Mutating a minibinder against a 2'-5' RNA ligase family protein

The target is a 2'-5' RNA ligase family protein from Salinadaptatus halalkaliphilus.

Target sequence: MALEARESVHVECYVRSQLPGPVAERANTIVGRLRRLRDHDRLDSFRVVDWPPVHRHLEYSVSEPTRDELVRTFERWADRSEVTLEPAFRRRESLSSPLEGDELHGRLRVPVVALAVYDDVGPSETLCGVVPYTEPREQGQDRTVTVADWLAAVEPPELTGQVQVPKPTT

Starting binder sequence: MSDKEEEEELEDIFDFLIEILPGPERKELLEIYEAYQKLPPEKKKEVREEIKRALYRILNKFENQ

This is the structural model for those sequences.
């Protein structure tokens, strides 16, 4: 008898702090869509968290990654999956000496909103996706999977329910 | 608002649009972003408000699809 274990999906939603109002409003819409997915059993859990700090402060937990450490973990997933995290994740070219440590930490730009998707099937969580990501194309334009694309792919049609409410005319 | 704060706001809007727009529009936006970044600081100040207004127009247009 094969064990048909249901995939256990946890999402970490990383959001920048101190966003302009219109951008923050759209980030909040994304969080609302995640909450609906959890409420309809499309996710087992999710958390909304700020991106980690660029560098460790004198009084910090050693168990918490810096921003660069976290993003390097995401980049390892992207390499294994033969995708790239650019352009939503960007590393800027440095004009400063490598010996100027604090300025090196500021060269990584992260998305305003990103999802890290974990599969919790074994004894520990496995990173199985980072969004947004870009599939390189040999010809034509690269294809980016955005957070909105990912949400649309996970959302079932039955989230519209049996009751149809006209959204533009009330 | 300081020049640094205005630049950071503009970069936040660029970053968000780059991460949500489809391929052709994103490519065009990246070209604009790179051109803007190459400008001397005085030229950046001259064009920043116009670019910000255009970016917000793009954001509003995309949401209404």

Every structure and binding effect described here is a computer prediction, not a measurement.

Q: Is predicted binding gained or reduced when the starting binder, our first reference, receives Asp12Asn, Glu19Asp and Leu59Asp?

A: Greatly reduced, and the mutant cannot be placed reliably on the target. In the reference's first helix, Asp12 forms a salt bridge with target Arg16, and Glu19 hydrogen-bonds to the backbone of target Val112 and Val113. Leu59, in the third helix, lies against target Arg26. Lost charge, shorter reach and lost hydrophobic surface could each contribute.

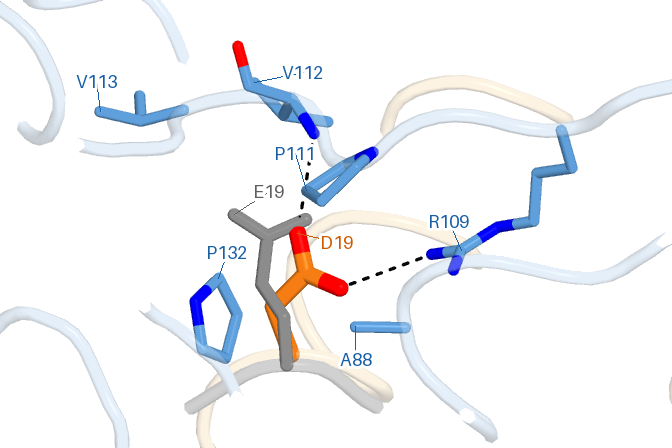
Glu19Asp near target Pro111, Val112 and Val113, with the old side chain gray, the new one orange and target residues blue. Dashes in these pictures mark polar contacts in a single prediction; a bond that most other predictions lack is treated as absent in the text.

Q: If we introduced Asp15Asn, Tyr56Val and Glu63Asp, should we expect the binder to improve?

A: No, expect a steep decline, again without a dependable binding position. Asp15, in the first helix, forms salt bridges with target Arg16, Arg90 and Arg109, which neutral asparagine cannot do. That is a plausible cause, but the mutant also shortens third-helix Tyr56, which covers target Pro22, and Glu63 in the tail, which pairs with target Arg26.

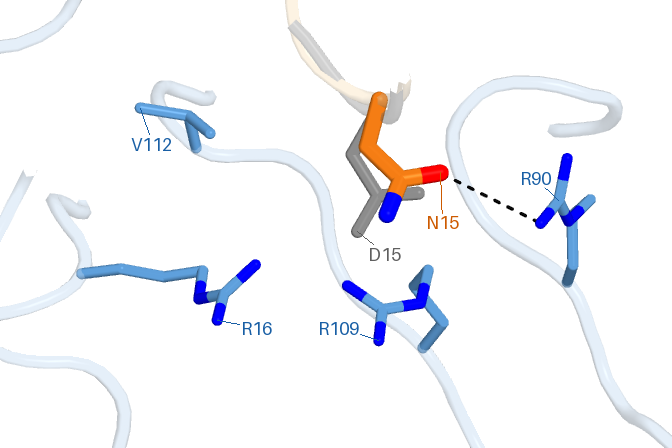
Asp15Asn with target Arg16, Arg90 and Arg109.

Q: What do Leu30Met and Tyr56Leu do to binding?

A: They enhance predicted binding, and this mutant becomes the reference. Leu56 rests on target Pro22 as the tyrosine did, a nonpolar side chain against a nonpolar ring. In the second helix, Met30 gives up the leucine's contact with target Pro87, while binder Ile13 newly meets target Pro20. The helices may sit a little better, though neither mutation can be credited alone.

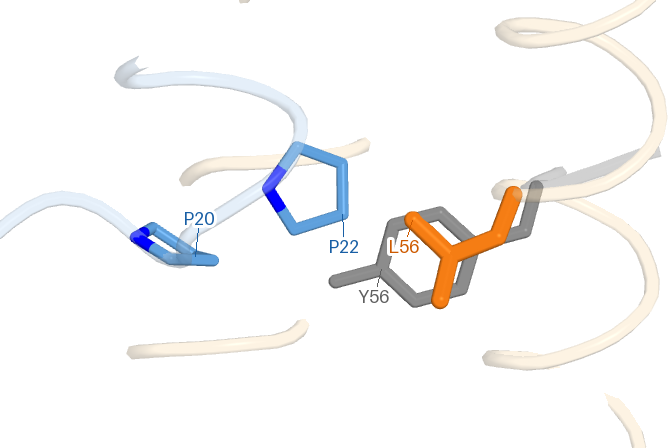
Tyr56Leu beside target Pro20 and Pro22.

Q: Could you say whether, after Ile13Val, Phe16Tyr and Phe62Tyr, the binder attaches better than before?

A: No, it is predicted to attach less well. In the first helix, the smaller Val13 keeps target Val23 but loses Pro20. Tyr16 touches target Val23, Arg26 and Val112 just as phenylalanine does, but brings a hydroxyl into largely nonpolar surroundings. Position 62, in the tail, makes no lasting contact either way. Thinner packing or the hydroxyl may be responsible.

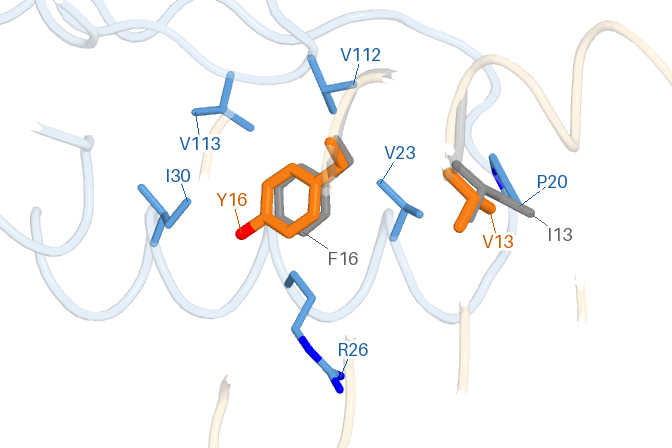
Phe16Tyr and Ile13Val with target Pro20, Val23, Arg26 and Val112.

Q: How does the mutant with Ile18His, Leu56Asn and Leu59Met bind compared with the reference?

A: Far more weakly in the model, and in a shifted position. His18, in the first helix, touches target Ala88 in place of Pro87. Asn56 loses target Pro22, and Met59 loses Pro22 and Arg26. Binder Glu9 and Asp12 also leave target Pro20. Proline rings offer mostly nonpolar surface, so the branched hydrophobic residues probably help seat the binder.

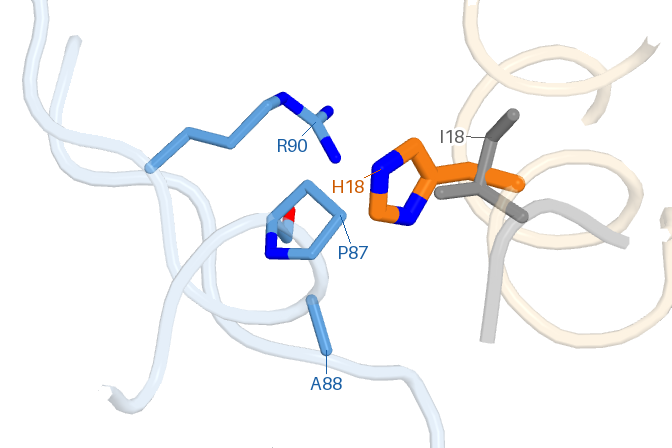
Ile18His with target Pro87, Ala88 and Arg90.

Q: Is predicted binding gained or reduced with Glu7Gln, Glu19Gln and Phe62Tyr?

A: Gained, by a wide margin, and this mutant is the new reference. Gln19 still touches target Pro111 and hydrogen-bonds to the backbone of Val112 and Val113. Its amide has glutamate's reach, carries no charge and can donate as well as accept hydrogen bonds, which may suit exposed backbone better. In the tail, the backbone of Tyr62 now bonds to target Arg26, and Gln65 engages target Thr146. Position 7, in the first helix, stays clear of the target. Each mutation's share is unknown.

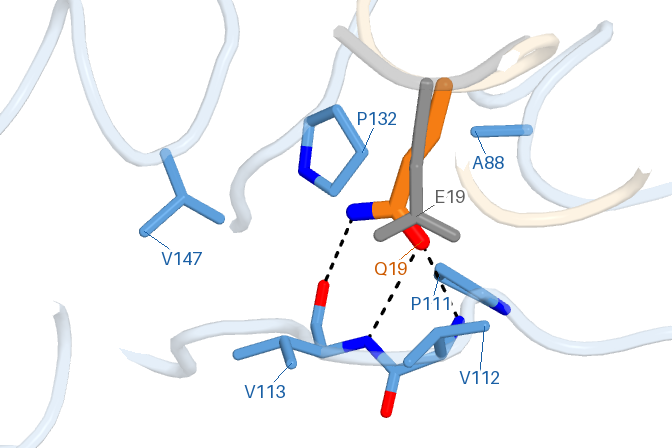
Glu19Gln with target Pro111, Val112 and Val113.

Q: If we introduced Ser2Thr, Phe16Tyr and Glu31Lys, should we expect an improvement?

A: No, expect a decline. Neither position 2, near the amino terminus, nor position 31, in the second helix, has a lasting target contact before or after. Tyr16 keeps the phenylalanine's partners, yet the tail loses its hold on target Thr146 and the bond from Tyr62 to target Arg26. Since the ring also touches that arginine, the hydroxyl might be unsettling it.

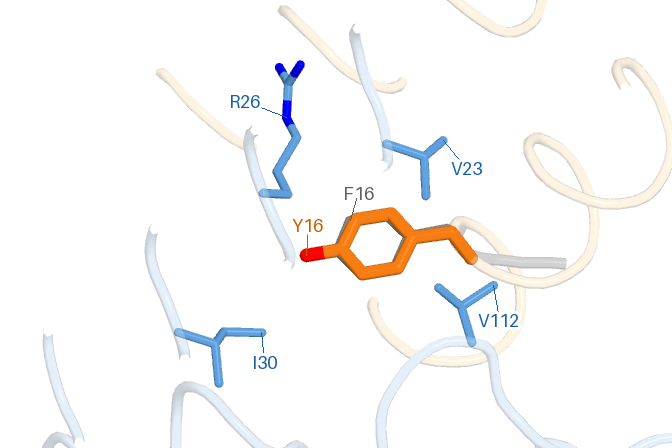
Phe16Tyr with target Val23, Arg26, Ile30 and Val112.

Q: What do Phe16Tyr and Pro24Lys do to binding?

A: They severely impair predicted binding. Pro24, at the start of the second helix, lies against target Gln141, and lysine loses that contact. Tyr16 keeps its neighbors, but binder Tyr62 again lets go of target Arg26. Replacing a rigid proline could loosen the turn between helices, adding to any cost of the hydroxyl.

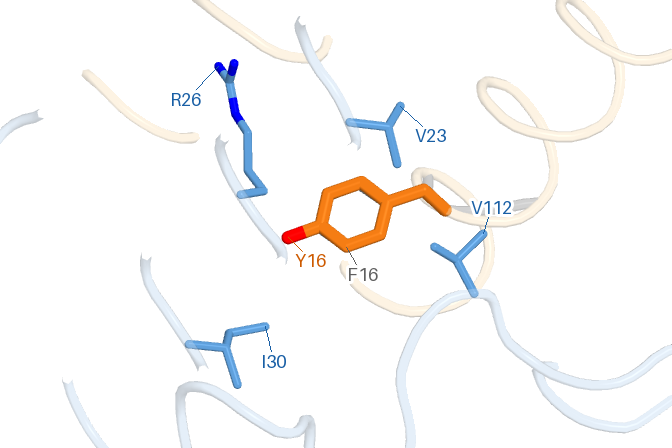
Phe16Tyr amid target Val23, Arg26, Ile30 and Val112.

Q: Does the binder attach better than the reference after Phe16Tyr, Pro24Lys and Leu56Tyr?

A: No, it is predicted to attach less well. Tyr16 has the same partners, Lys24 only grazes target Gln141, and Tyr56 covers target Pro22 as leucine does. The tail's hydrogen bonds from Tyr62 and Gln65 disappear. The decline is milder than for the previous mutant, which differs only at position 56, so leucine there is not always preferable to tyrosine.

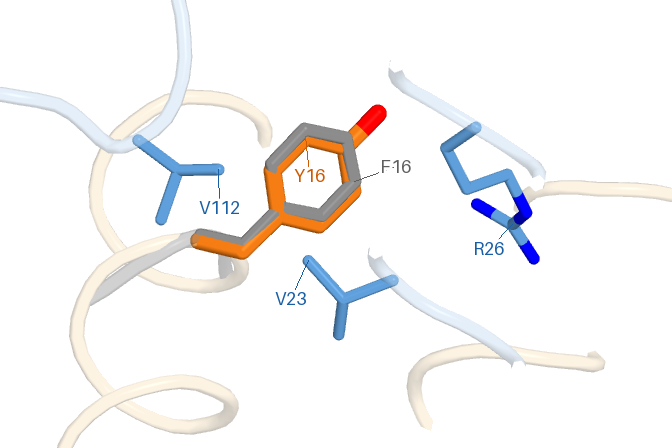
Phe16Tyr with target Val23, Arg26 and Val112.

Q: How does the mutant with Ile13Thr, Gln19Leu and Gln65Glu bind compared with the reference?

A: Far more weakly by prediction, with no trustworthy arrangement on the target. Leucine's side chain cannot make the hydrogen bonds that Gln19 makes to the backbone of target Val112 and Val113, a likely cost. Threonine also makes the residue facing target Val23 more polar, and Glu65 puts a charge where glutamine meets target Thr146.

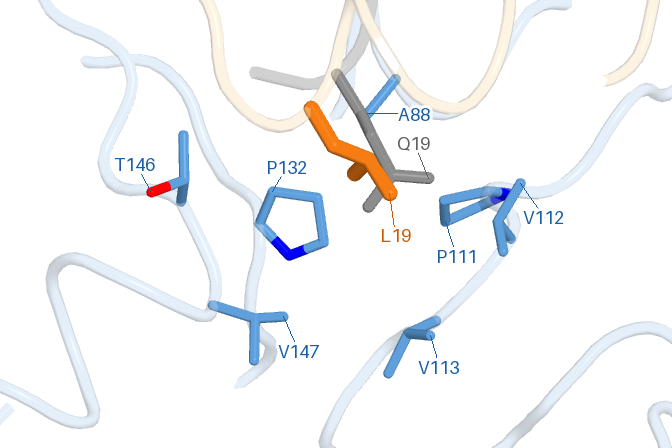
Gln19Leu with target Pro111, Val112 and Val113.

Q: Is predicted binding gained or reduced with Phe16Tyr and Asn64Gly?

A: Reduced. Asn64 only brushes target Arg33 and Ala148, and glycine drops those contacts while probably making the tail more flexible. Tyr16 keeps its partners, but the backbones of binder Leu59 and Tyr62 stop bonding to target Arg26. Every mutant containing Tyr16 has declined, which casts suspicion on the hydroxyl, although it never appears alone.

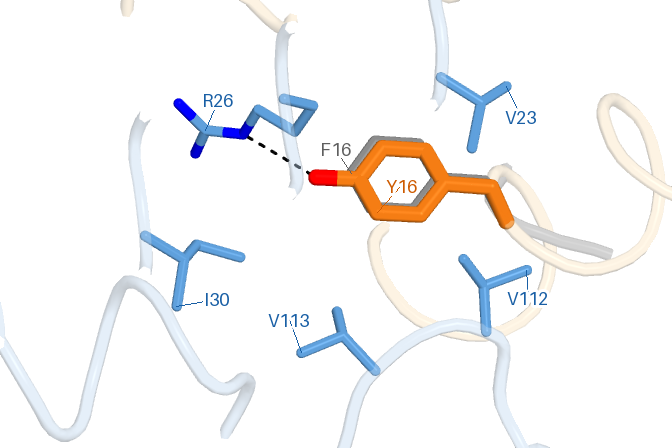
Phe16Tyr with target Val23, Arg26, Val112 and Val113.

Q: If we introduced Phe14Tyr and Gln19Asn, should we expect the binder to improve?

A: No, expect a large decline. Position 14, in the first helix, skims target Arg90 with either ring. Asn19 keeps the amide but is one carbon shorter, and the hydrogen bonds to target Val112 and Val113 vanish. Binder Ile18 also leaves target Pro87. Together with the Asp19 and Leu19 mutants, this suggests that the site needs both length and a polar tip.

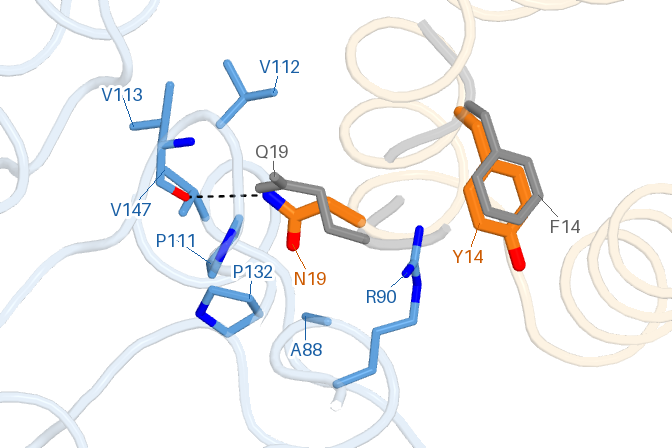
Gln19Asn and Phe14Tyr with target Arg90, Pro111, Val112 and Val113.

Q: What do the binder mutations Arg26Gln and Gln65Glu do to binding?

A: They impair predicted binding. Gln26, in the second helix, preserves the arginine's contact with target Pro87 and its hydrogen bond to Thr144. Glu65 abandons target Thr146 for a salt bridge with the target's own Arg26, and binder Ile13 loses target Val23. The new charge pair apparently does not make up for the other changes.

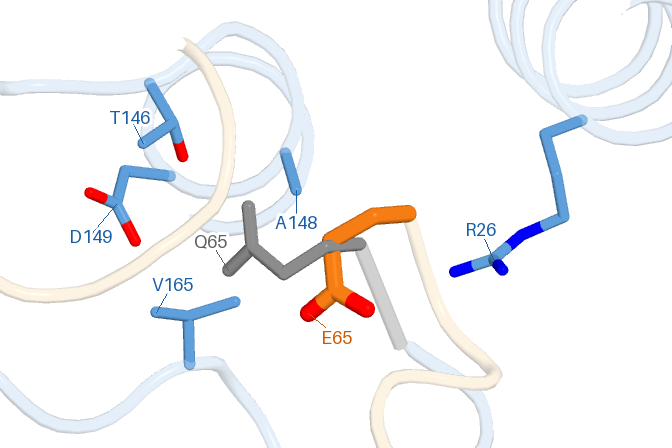
Gln65Glu with target Arg26, Thr146, Ala148 and Asp149.

Q: Could you say whether, after Glu9Gln, Ile13Arg and Glu63Asp, the binder attaches better than before?

A: No, it is expected to attach far less well, and its placement is uncertain. In the reference, first-helix Glu9 lies against target Pro20, Ile13 meets target Val23, and Glu63 scarcely reaches target Arg26. A long, charged arginine at position 13 seems a poor match for that nonpolar patch, though the other mutations may contribute.

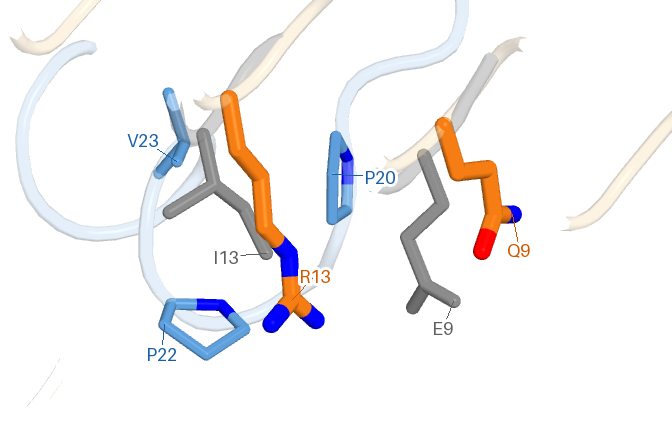
Ile13Arg and Glu9Gln laid onto the reference's pose, with target Pro20, Pro22 and Val23.

Q: How does the mutant with Phe14Tyr, Arg26Lys and Asn64Phe bind compared with the reference?

A: Far more weakly, according to the prediction. Binder Lys26 retains target Pro87 and Thr144, Tyr14 still skims target Arg90, and Phe64 finds no stable partner. The tail loses its links from Tyr62 to target Arg26 and from Gln65 to target Thr146. The bulky ring may displace the tail, but the contacts at the mutated positions hardly explain so large a drop.

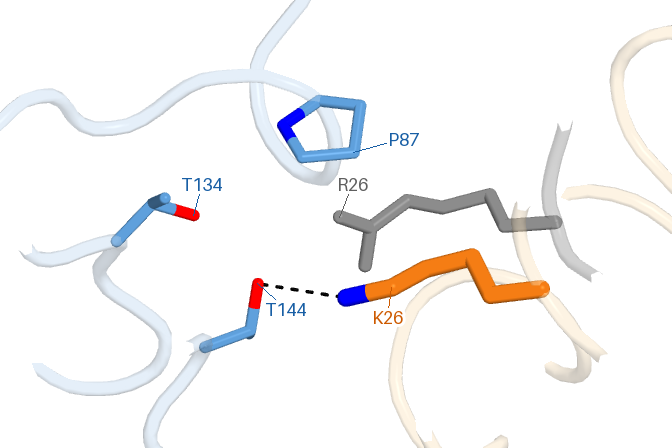
Binder Arg26Lys with target Pro87, Thr134 and Thr144.

Q: Is predicted binding gained or reduced with Leu59Phe and Tyr62Arg?

A: Sharply reduced. Phe59 keeps target Pro22 but trades Arg26 for Val23, and the backbone hydrogen bonds from both mutated positions to target Arg26 are lost. Binder Ile13 and Leu56 also lose their nonpolar partners. The larger ring may crowd them out, while Arg62 brings positive charge near a target arginine.

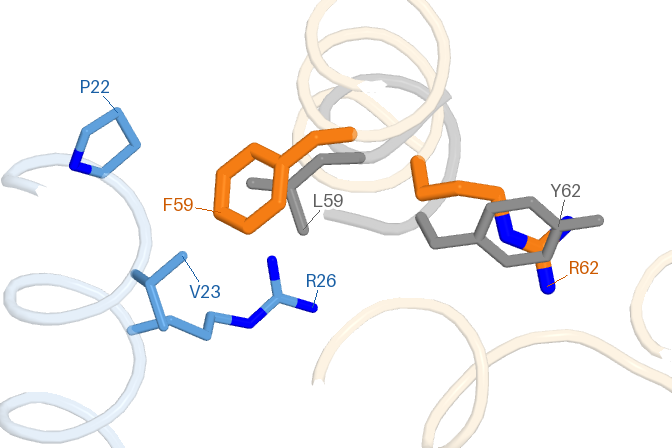
Leu59Phe and Tyr62Arg with target Pro22, Val23 and Arg26.

Q: If we introduced Phe16Met, Leu56Phe and Gln65Asn, should we expect an improvement?

A: No, expect a large decline. Met16 still touches target Val23, Arg26 and Val112, though a flexible chain may fill the space less well than a flat ring. Phe56 loses target Pro22, and the shorter Asn65 loses target Thr146. Tyrosine does reach Pro22 from position 56, so ring size alone is an unlikely explanation.

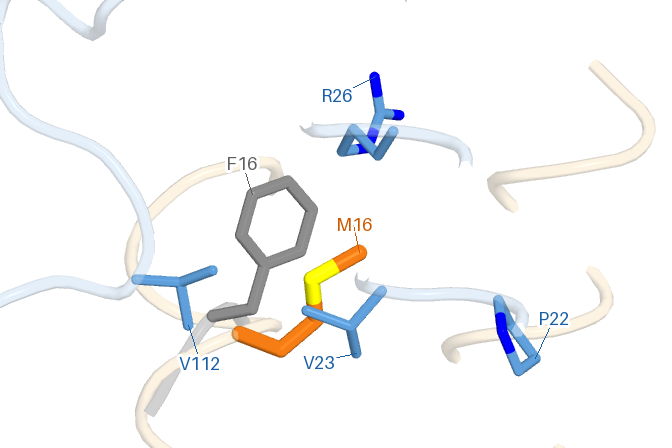
Phe16Met with target Pro22, Val23, Arg26 and Val112.

Q: Which design is best overall, and what does this target want from a binder?

A: The best carries Glu7Gln, Glu19Gln, Leu30Met, Tyr56Leu and Phe62Tyr, and is predicted to bind far better than the starting binder.

Its sequence is: MSDKEEQEELEDIFDFLIQILPGPERKELMEIYEAYQKLPPEKKKEVREEIKRALLRILNKYENQ

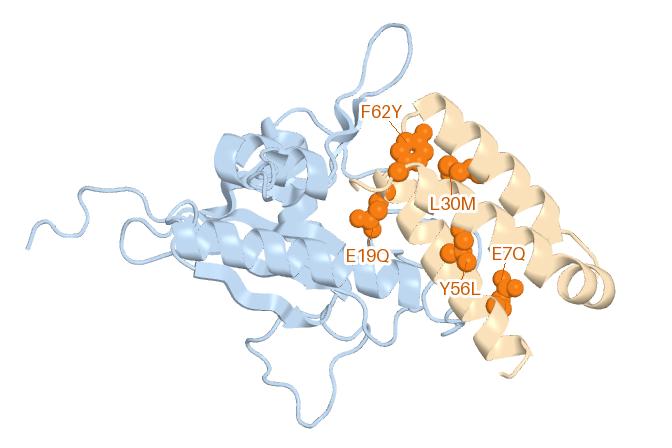
The whole final complex, with the target pale blue, the binder pale orange and side chains that differ from the start as orange spheres.

The mutations came in groups, so preferences at single positions are inferences. In the first helix, the predictions favor acidic Asp12 and Asp15 facing the target's cluster of Arg16, Arg90 and Arg109, and a long, neutral Gln19 bonding to the backbone of target Val112 and Val113. They favor nonpolar Ile13, Phe16, Leu56 and Leu59 over the patch around target Pro22 and Val23, with Ile18 on target Pro87 and Pro24 by target Gln141. Binder Arg26 reaches target Thr144, and the tail does best with the backbone of Tyr62 bonded to target Arg26 and Gln65 on target Thr146.

The predictions argue against neutralizing those aspartates, shortening position 19 or making it nonpolar, adding a hydroxyl at 16, placing polar or charged side chains at 13, 18 or 59, and disturbing the tail.